# Side-chain swaps in a minibinder against a bacterial cupin

The starting design is a helical minibinder of 74 residues that rests on a loop-rich face of its target, a bacterial cupin domain-containing protein. Every structure and outcome here comes from computation, with nothing measured at the bench.

Target sequence: MDWKAESARLRAERGGLENYEPLQPFVSSRSLDRALWYEGQLIVMYAQGKEVDNTCCIWEGNIPEHVGPPPHIHLYEHEIFFIIEGHLTAWVEGVPYDVPKDSMIFMPCGRMHWFVSAAPVTRMFSLTVTASKEFPAINNNVGLFKFMGRPAGALALPQLEAVEKLPDPAEIRRVSRESGSDIPDLERIGWRRGFGDGSKHDNS

Starting design: MTLAEKIRRKLSERPKNWIQLQALANEVMTSAASEEEQDEALDAIDDYLDANEERLGHSGASVAYLIEFIRAMN

Folding the sequences together gives this model.
């Protein structure tokens, strides 16, 4: 059987796909060339960017206890975590969810969320997918990971002393929006520090 | 030992980077302590941010953001 020829015949015949040029298959493995240190975490990228035509992003998170992102929202994508080891506590629009080992949480596009590791280390897989055919296929978390993170030096959590300083908060928000996410309006939460423009709060 | 006293003790042990400070703020948020006790513990982290502003620079911004968010939830 010439499987390529049969695939092409089916694409031409069975709707939807007659003008579609298929991507190339690949295998990705847990490896240093796919690993980032990001906000105290070890992240391993399994599928990203051009490899999948920005249709999804798959990464592994390794998260130390009490570490996690501040509240944020995904503008175009659903986010799914499956917990392999440890325990995650997630909040979706303020409602807490316990996500133990062998459990999944679905965090819908358009709902504010955050999470922390509730174990010494939580290991999980994350999938993001475009939530609607009408939304752009954006680079998901890859842009933000590359901006705020760096190539990992080992397949292990970063040493805390080696954690780099964060960029200017205004640049973090700009890159977040370009990557399809955003953060709460700081003025609405009673912001007392002037980090939005790089300035500091009152020095009294 | 109150929550604030526990947090201040941890802050006095060694210099903290922004990841460690965010983890302390999240520890406060997830504690069983009252809203008032949590606010006092967050004050301890705020005091640390103020005292270490030059060293932390923009790295303190993410910690400050998280602290203000936790206060707003209460």
């Amino acid at each position: 059987m010439d499987w390529k020829a049969e695939s092409a015949r089916l694409r031409a015949e069975r709707g939807g796909l007659e003008n579609y040029e298929p991507l190339q298959p690949f295998v990705s493995s847990r490896s240093l060339d796919r690993a980032l240190w990001y906000e105290g975490q070890l992240i391993v990228m399994y599928a990203q960017g051009k490899e999948v035509d920005n249709t999804c992003c798959i990464w592994e998170g390794n998260i130390p206890e009490h570490v996690g992102p501040p509240p944020h929202i995904h503008l175009y994508e659903h986010e799914i975590f499956f917990i392999i080891e440890g325990h995650l506590t997630a909040w979706v629009e303020g409602v807490p969810y316990d996500v133990p080992k062998d459990s999944m949480i679905f965090m819908p596009c358009g709902r504010m969320h955050w999470f922390v590791s509730a174990a010494p280390v939580t290991r999980m897989f994350s999938l993001t997918v475009t939530a609607s055919k009408e939304f752009p296929a954006i680079n998901n978390n890859v842009g933000l990971f590359k901006f705020m993170g760096r190539p990992a030096g080992a397949l292990a959590l970063p040493q805390l002393e080696a954690v780099e300083k964060l960029p200017d908060p205004a640049e973090i928000r700009r890159v977040s929006r370009e990557s399809g996410s955003d953060i709460p309006d700081l003025e609405r939460i009673g912001w007392r520090r002037g980090f939005g423009d790089g300035s500091k709060h009152d020095n009294s | 030992m109150t929550l604030a006293e526990k947090i201040r003790r941890k802050l006095s042990e060694r210099p903290k980077n922004w990841i460690q400070l965010q983890a302390l703020a999240n520890e406060v948020m997830t504690s069983a302590a009252s809203e008032e006790e949590q606010d006092e513990a967050l004050d301890a982290i705020d005091d640390y941010l103020d005292a270490n502003e030059e060293r932390l620079g923009h790295s303190g911004a993410s910690v400050a953001y998280l602290i203000e968010f936790i206060r707003a939830m209460n």

The binder's second helix runs from the target's Leu160 and Val163 past His66 to Trp91. Its third helix offers Asp46 and Asp50 to the target's Arg193. Its fourth lays Tyr65 and Phe69 against a largely nonpolar patch that includes the target's Pro71, Trp114 and Pro184. Each round makes swaps in the best design so far, the incumbent, and is judged against it.

## Round 1: arginine 71 to serine

We swap arginine 71 to serine in the binder's fourth helix, and computed binding goes down. Arg71 sits near the target's Arg192, so removing its charge might seem a relief. But the serine finds no lasting partner, and the binder shifts on the target. The contacts alone do not explain the loss. The starting design remains the incumbent.

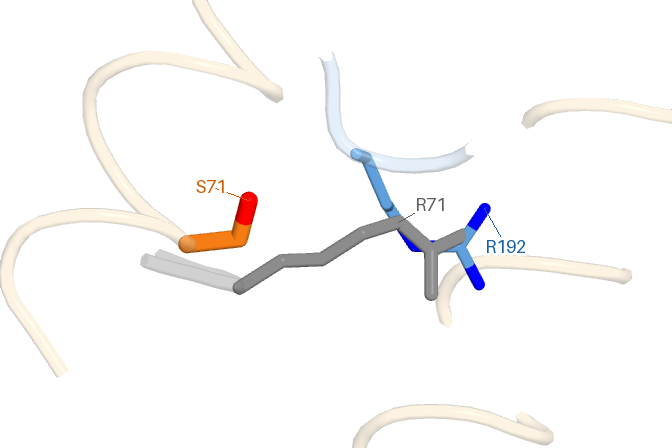
Arginine 71 to serine near the target's Arg192, with the old side chain gray, the new one orange and the target blue. In every panel, a dashed line is a polar contact in that particular model; the text counts only contacts that most of the models share.

## Round 2: serine 59 to aspartate

With serine 59 to aspartate, early in the fourth helix, computed binding goes up. Both residues hydrogen-bond to the backbone of the target's Leu166, but aspartate also lies against its Lys165, where a negative charge is plausibly welcome. Elsewhere, binder Lys16 meets the target's Glu161, while binder Asp50 loses its salt bridge. Asp59 is carried forward.

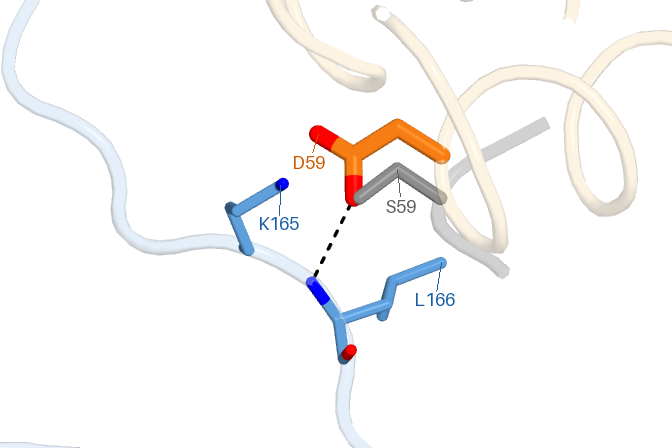
Serine 59 to aspartate beside the target's Lys165 and Leu166.

## Round 3: isoleucine 19 to leucine, glutamate 68 to leucine

This round pairs isoleucine 19 to leucine with glutamate 68 to leucine, and computed binding goes down. In the second helix, Leu19 keeps isoleucine's contacts with the target's Glu39 and Val163 and adds Val67 and Leu160. In the fourth, Leu68 touches the target's Trp191 as glutamate does. Removing an acid near the target's Arg192 may be the cost, but the swaps cannot be separated. Neither is kept.

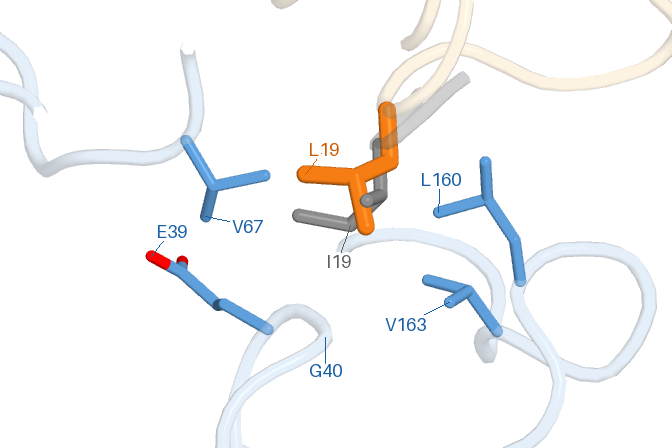
Isoleucine 19 to leucine among the target's Glu39, Val67, Leu160 and Val163.

## Round 4: histidine 58 to asparagine

Swapping histidine 58 to asparagine leaves computed binding about level. At the start of the fourth helix, histidine leans on the target's Asp168 and Pro169. Asparagine keeps Pro169 and hydrogen-bonds to the target's backbone at Leu166 and Pro167. Such bonds may gain little because they replace bonds to water. His58 stays.

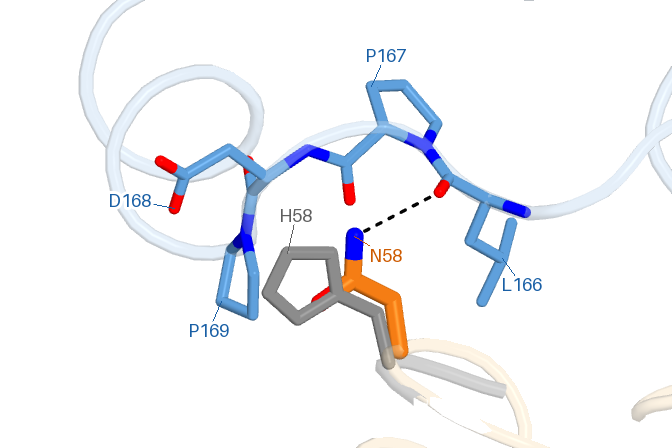
Histidine 58 to asparagine along the target's Leu166 through Pro169.

## Round 5: tryptophan 18 to tyrosine

We change tryptophan 18 to tyrosine, at the start of the second helix, and computed binding goes up. Either ring rests against the target's Glu39 and Leu166, but tyrosine also hydrogen-bonds to Glu39. An aromatic ring with a polar tip seems to suit a spot that is part greasy and part acidic. Tyr18 joins the incumbent.

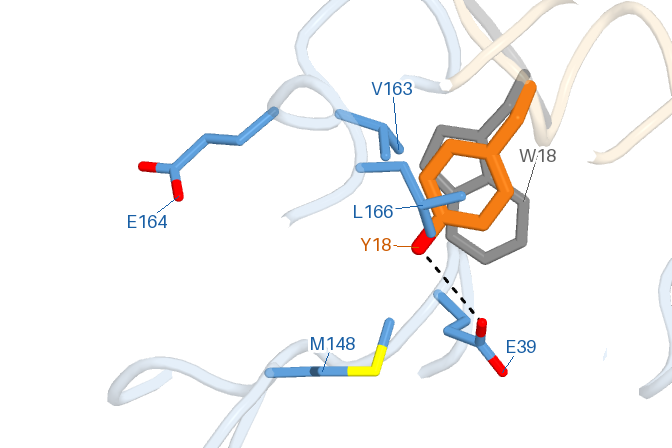
Tryptophan 18 to tyrosine near the target's Glu39, Val163 and Leu166.

## Round 6: leucine 56 to glutamate, glutamate 68 to phenylalanine

With leucine 56 to glutamate and glutamate 68 to phenylalanine, computed binding goes down sharply. Leu56, in the third helix, hydrogen-bonds through its backbone to the target's Lys165, whereas Glu56 holds no contact. Phe68 stays on the target's Trp191 and adds Arg193. The binder moves, however, and its Lys16, Ile19 and Gln20 lose contacts with the target's Glu161 or Val163. Either swap could be responsible, and both are dropped.

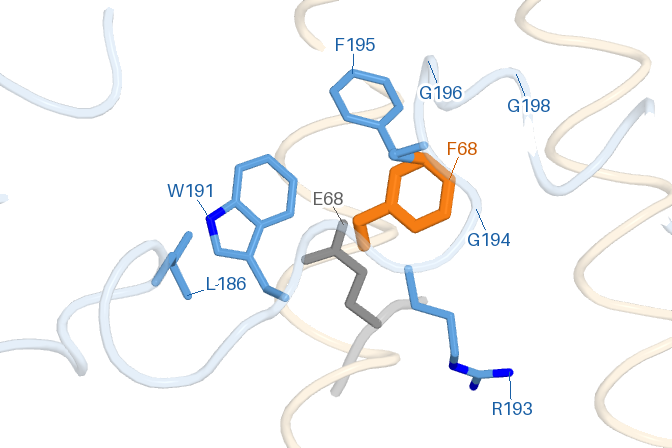
Glutamate 68 to phenylalanine near the target's Trp191, Arg193 and Phe195.

## Round 7: lysine 16 to glutamate, glutamine 20 to asparagine

Here we combine lysine 16 to glutamate with glutamine 20 to asparagine, and computed binding goes down. Lys16, in a binder loop, and Gln20, in the second helix, both touch the target's Glu161. Glu16 loses that contact, perhaps through charge repulsion, and the shorter Asn20 only grazes the target's Leu160. Both losses could matter. The incumbent stands.

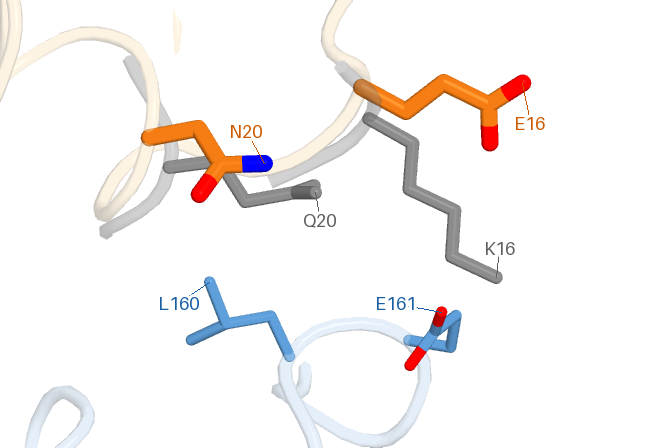
Lysine 16 to glutamate and glutamine 20 to asparagine beside the target's Leu160 and Glu161.

## Round 8: glutamate 53 to methionine, serine 62 to tyrosine

When glutamate 53 to methionine comes with serine 62 to tyrosine, computed binding goes up. Glu53, in the third helix, has no regular partner, while methionine reaches the target's Gly194 and Phe195. Ser62, in the fourth, just brushes the target's Leu166, while tyrosine lies against both Leu166 and Pro70. Covering more nonpolar surface is a likely reason for the gain.

Elsewhere, binder Gln22 bonds to the backbone of the target's Gly68 and binder Asp50 regains its salt bridge, though Tyr18 loses its hydrogen bond. Both swaps are carried forward.

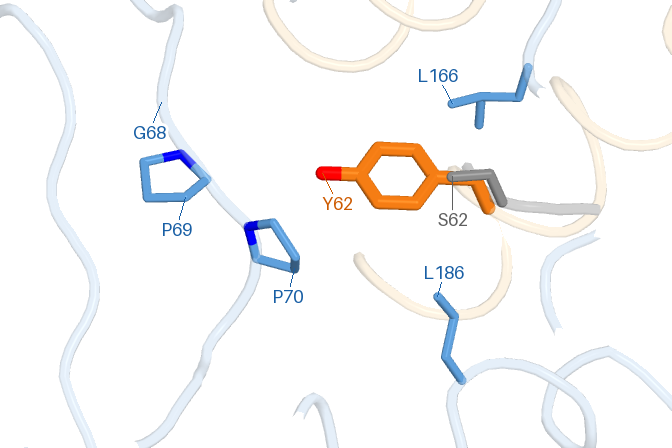
Serine 62 to tyrosine near the target's Pro69, Pro70 and Leu166.

## Round 9: phenylalanine 69 to lysine

We swap phenylalanine 69 to lysine in the fourth helix, and computed binding goes down. The ring touches the target's Pro71 and Trp114. Lysine keeps Pro71 and forms a salt bridge with the target's Asp185, while binder residues 16, 18 and 19 lose contacts. The new charge pair apparently cannot make up for the ring, so Phe69 stays.

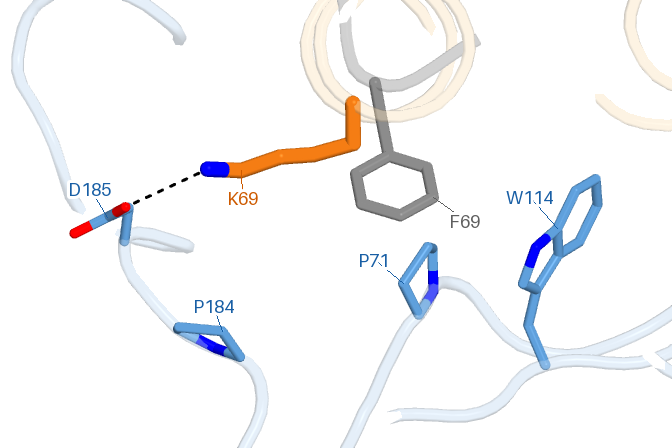
Phenylalanine 69 to lysine among the target's Pro71, Trp114 and Asp185.

## Round 10: methionine 53 to glutamate

Returning methionine 53 to glutamate leaves computed binding essentially unchanged. The contacts with the target's Gly194 and Phe195 disappear, and glutamate only skims its Arg193. This separates the pair from round 8: Tyr62 appears to supply most of that gain. The incumbent keeps Met53.

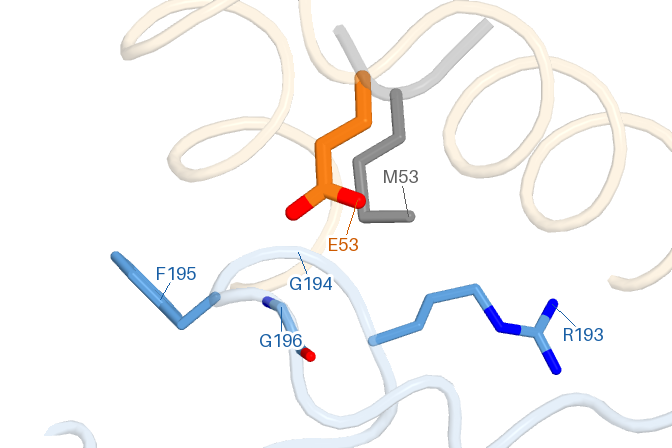
Methionine 53 to glutamate beside the target's Arg193, Gly194 and Phe195.

## Round 11: phenylalanine 69 to tyrosine

With phenylalanine 69 to tyrosine, computed binding holds about steady. Like lysine, tyrosine keeps the target's Pro71 and loses Trp114, so that lost contact alone cannot explain round 9. The more likely preference is for an aromatic ring at this position. Phe69 is retained.

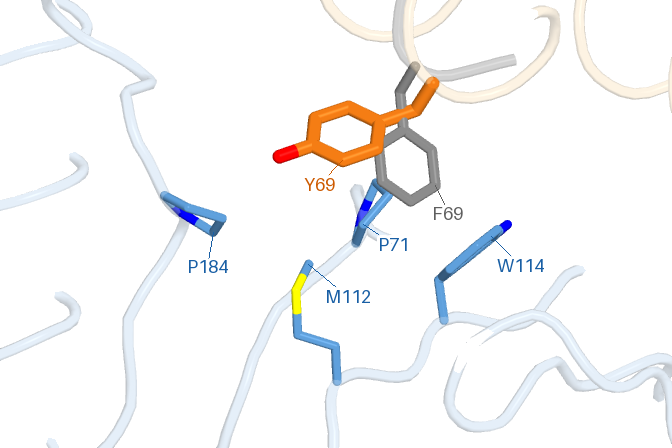
Phenylalanine 69 to tyrosine near the target's Pro71, Met112, Trp114 and Pro184.

## Round 12: isoleucine 19 to histidine, tyrosine 62 to tryptophan

We try isoleucine 19 to histidine alongside tyrosine 62 to tryptophan, and computed binding goes down. Trp62 keeps tyrosine's partners and extends to the target's Pro169, Ile172 and Ile183. His19 bonds to the backbone of the target's Glu39 but leaves Leu160, and its binder neighbors Lys16, Asn17 and Tyr18 lose contacts along that same target stretch. That loosening may outweigh the larger ring's reach, though neither swap is tested alone. Both are set aside.

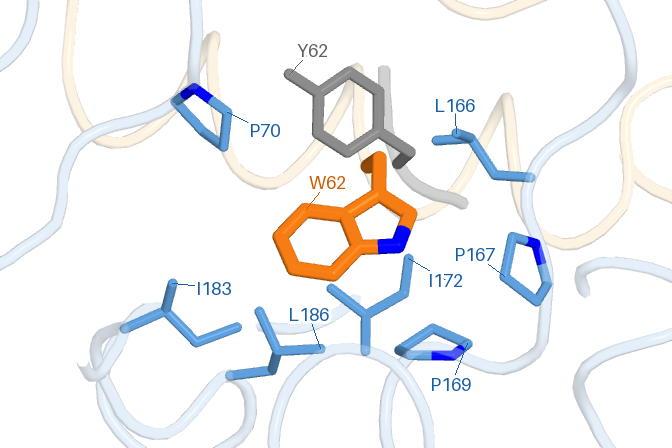
Tyrosine 62 to tryptophan among the target's Pro70, Leu166, Pro169, Ile172 and Ile183.

## Round 13: leucine 56 to methionine, methionine 73 to proline

After leucine 56 to methionine and methionine 73 to proline, computed binding goes down steeply. Binder position 56 loses its backbone bond to the target's Lys165. At the end of the fourth helix, Met73 rests on the target's Trp91 and Trp114, and proline reaches neither. Proline can also disturb a helix, but we cannot divide the blame. The incumbent is unchanged.

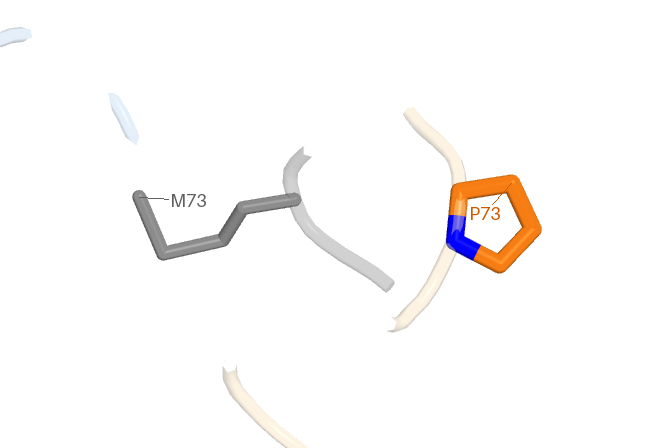
Methionine 73 to proline, with the old binder laid onto the new pose and no target residue near enough to draw.

## Round 14: histidine 58 to asparagine

Histidine 58 to asparagine returns on the current incumbent, and computed binding stays about the same. Histidine touches the target's Pro167, Asp168 and Pro169. Asparagine keeps only Pro169, without the hydrogen bonds of round 4. The position seems to tolerate either residue, and His58 remains.

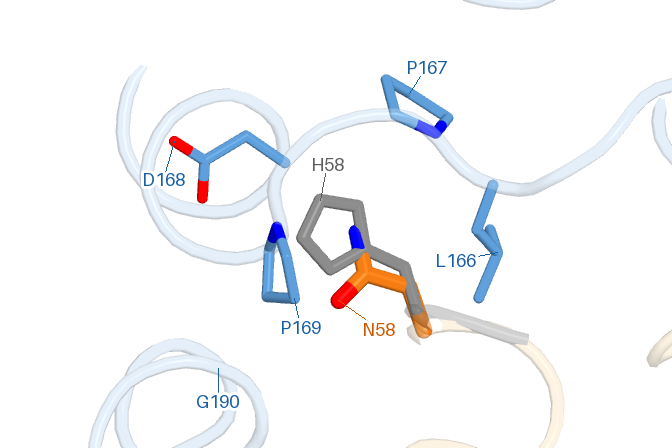
Histidine 58 to asparagine near the target's Pro167, Asp168 and Pro169.

## Round 15: methionine 53 to alanine, phenylalanine 69 to alanine

With methionine 53 to alanine and phenylalanine 69 to alanine, computed binding goes down. Ala53 keeps the target's Gly194 but loses Phe195, and Ala69 keeps the target's Pro71 but loses Trp114. Rounds 9 to 11 make the missing ring the likelier cause, although this pair does not isolate it. Neither swap is kept.

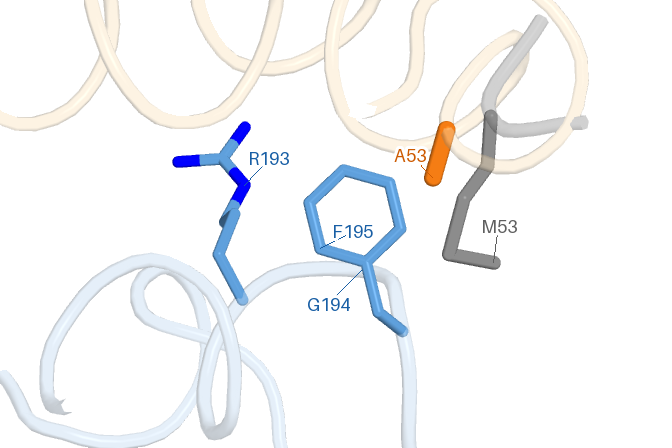
Methionine 53 to alanine beside the target's Arg193, Gly194 and Phe195.

## The resulting design

The best design is the one from round 8, carrying Tyr18, Met53, Asp59 and Tyr62. Its computed binding is far above the start's, and its interface is predicted with confidence.

Final design: MTLAEKIRRKLSERPKNYIQLQALANEVMTSAASEEEQDEALDAIDDYLDANMERLGHDGAYVAYLIEFIRAMN

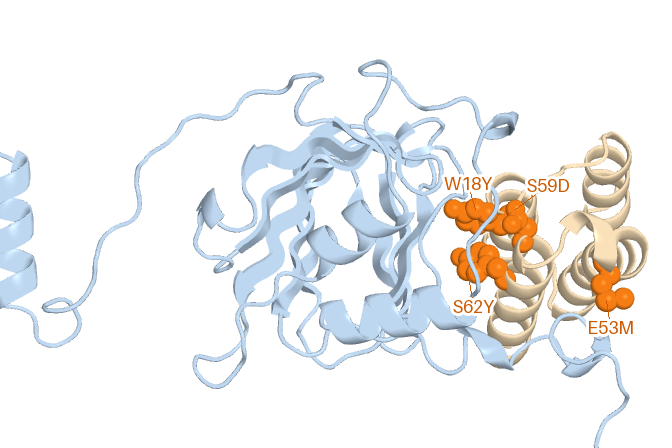
The final complex, with the target pale blue, the binder pale orange and the changed side chains as orange spheres.

## What this target wants

The predictions favor aromatic side chains against the target's loops. On the binder, that means tyrosine at 18 beside the target's Glu39 and Leu166, tyrosine at 62 on its Pro70 and Leu166, and phenylalanine or tyrosine at 69 on its Pro71. They also favor aspartate at binder position 59, near the target's Lys165. Binder positions 53 and 58 look more forgiving, while Asn26 and Tyr65 sit in the interface but go untested.

Paired swaps suggest, less firmly, keeping the binder's Lys16, Ile19 and Gln20 along the target's Leu160 to Val163, plus Leu56, an acid at 68 and the long, nonpolar Met73. The predictions argue against lysine at binder position 69, serine at 71, and changes that add local contacts while loosening the start of the second helix.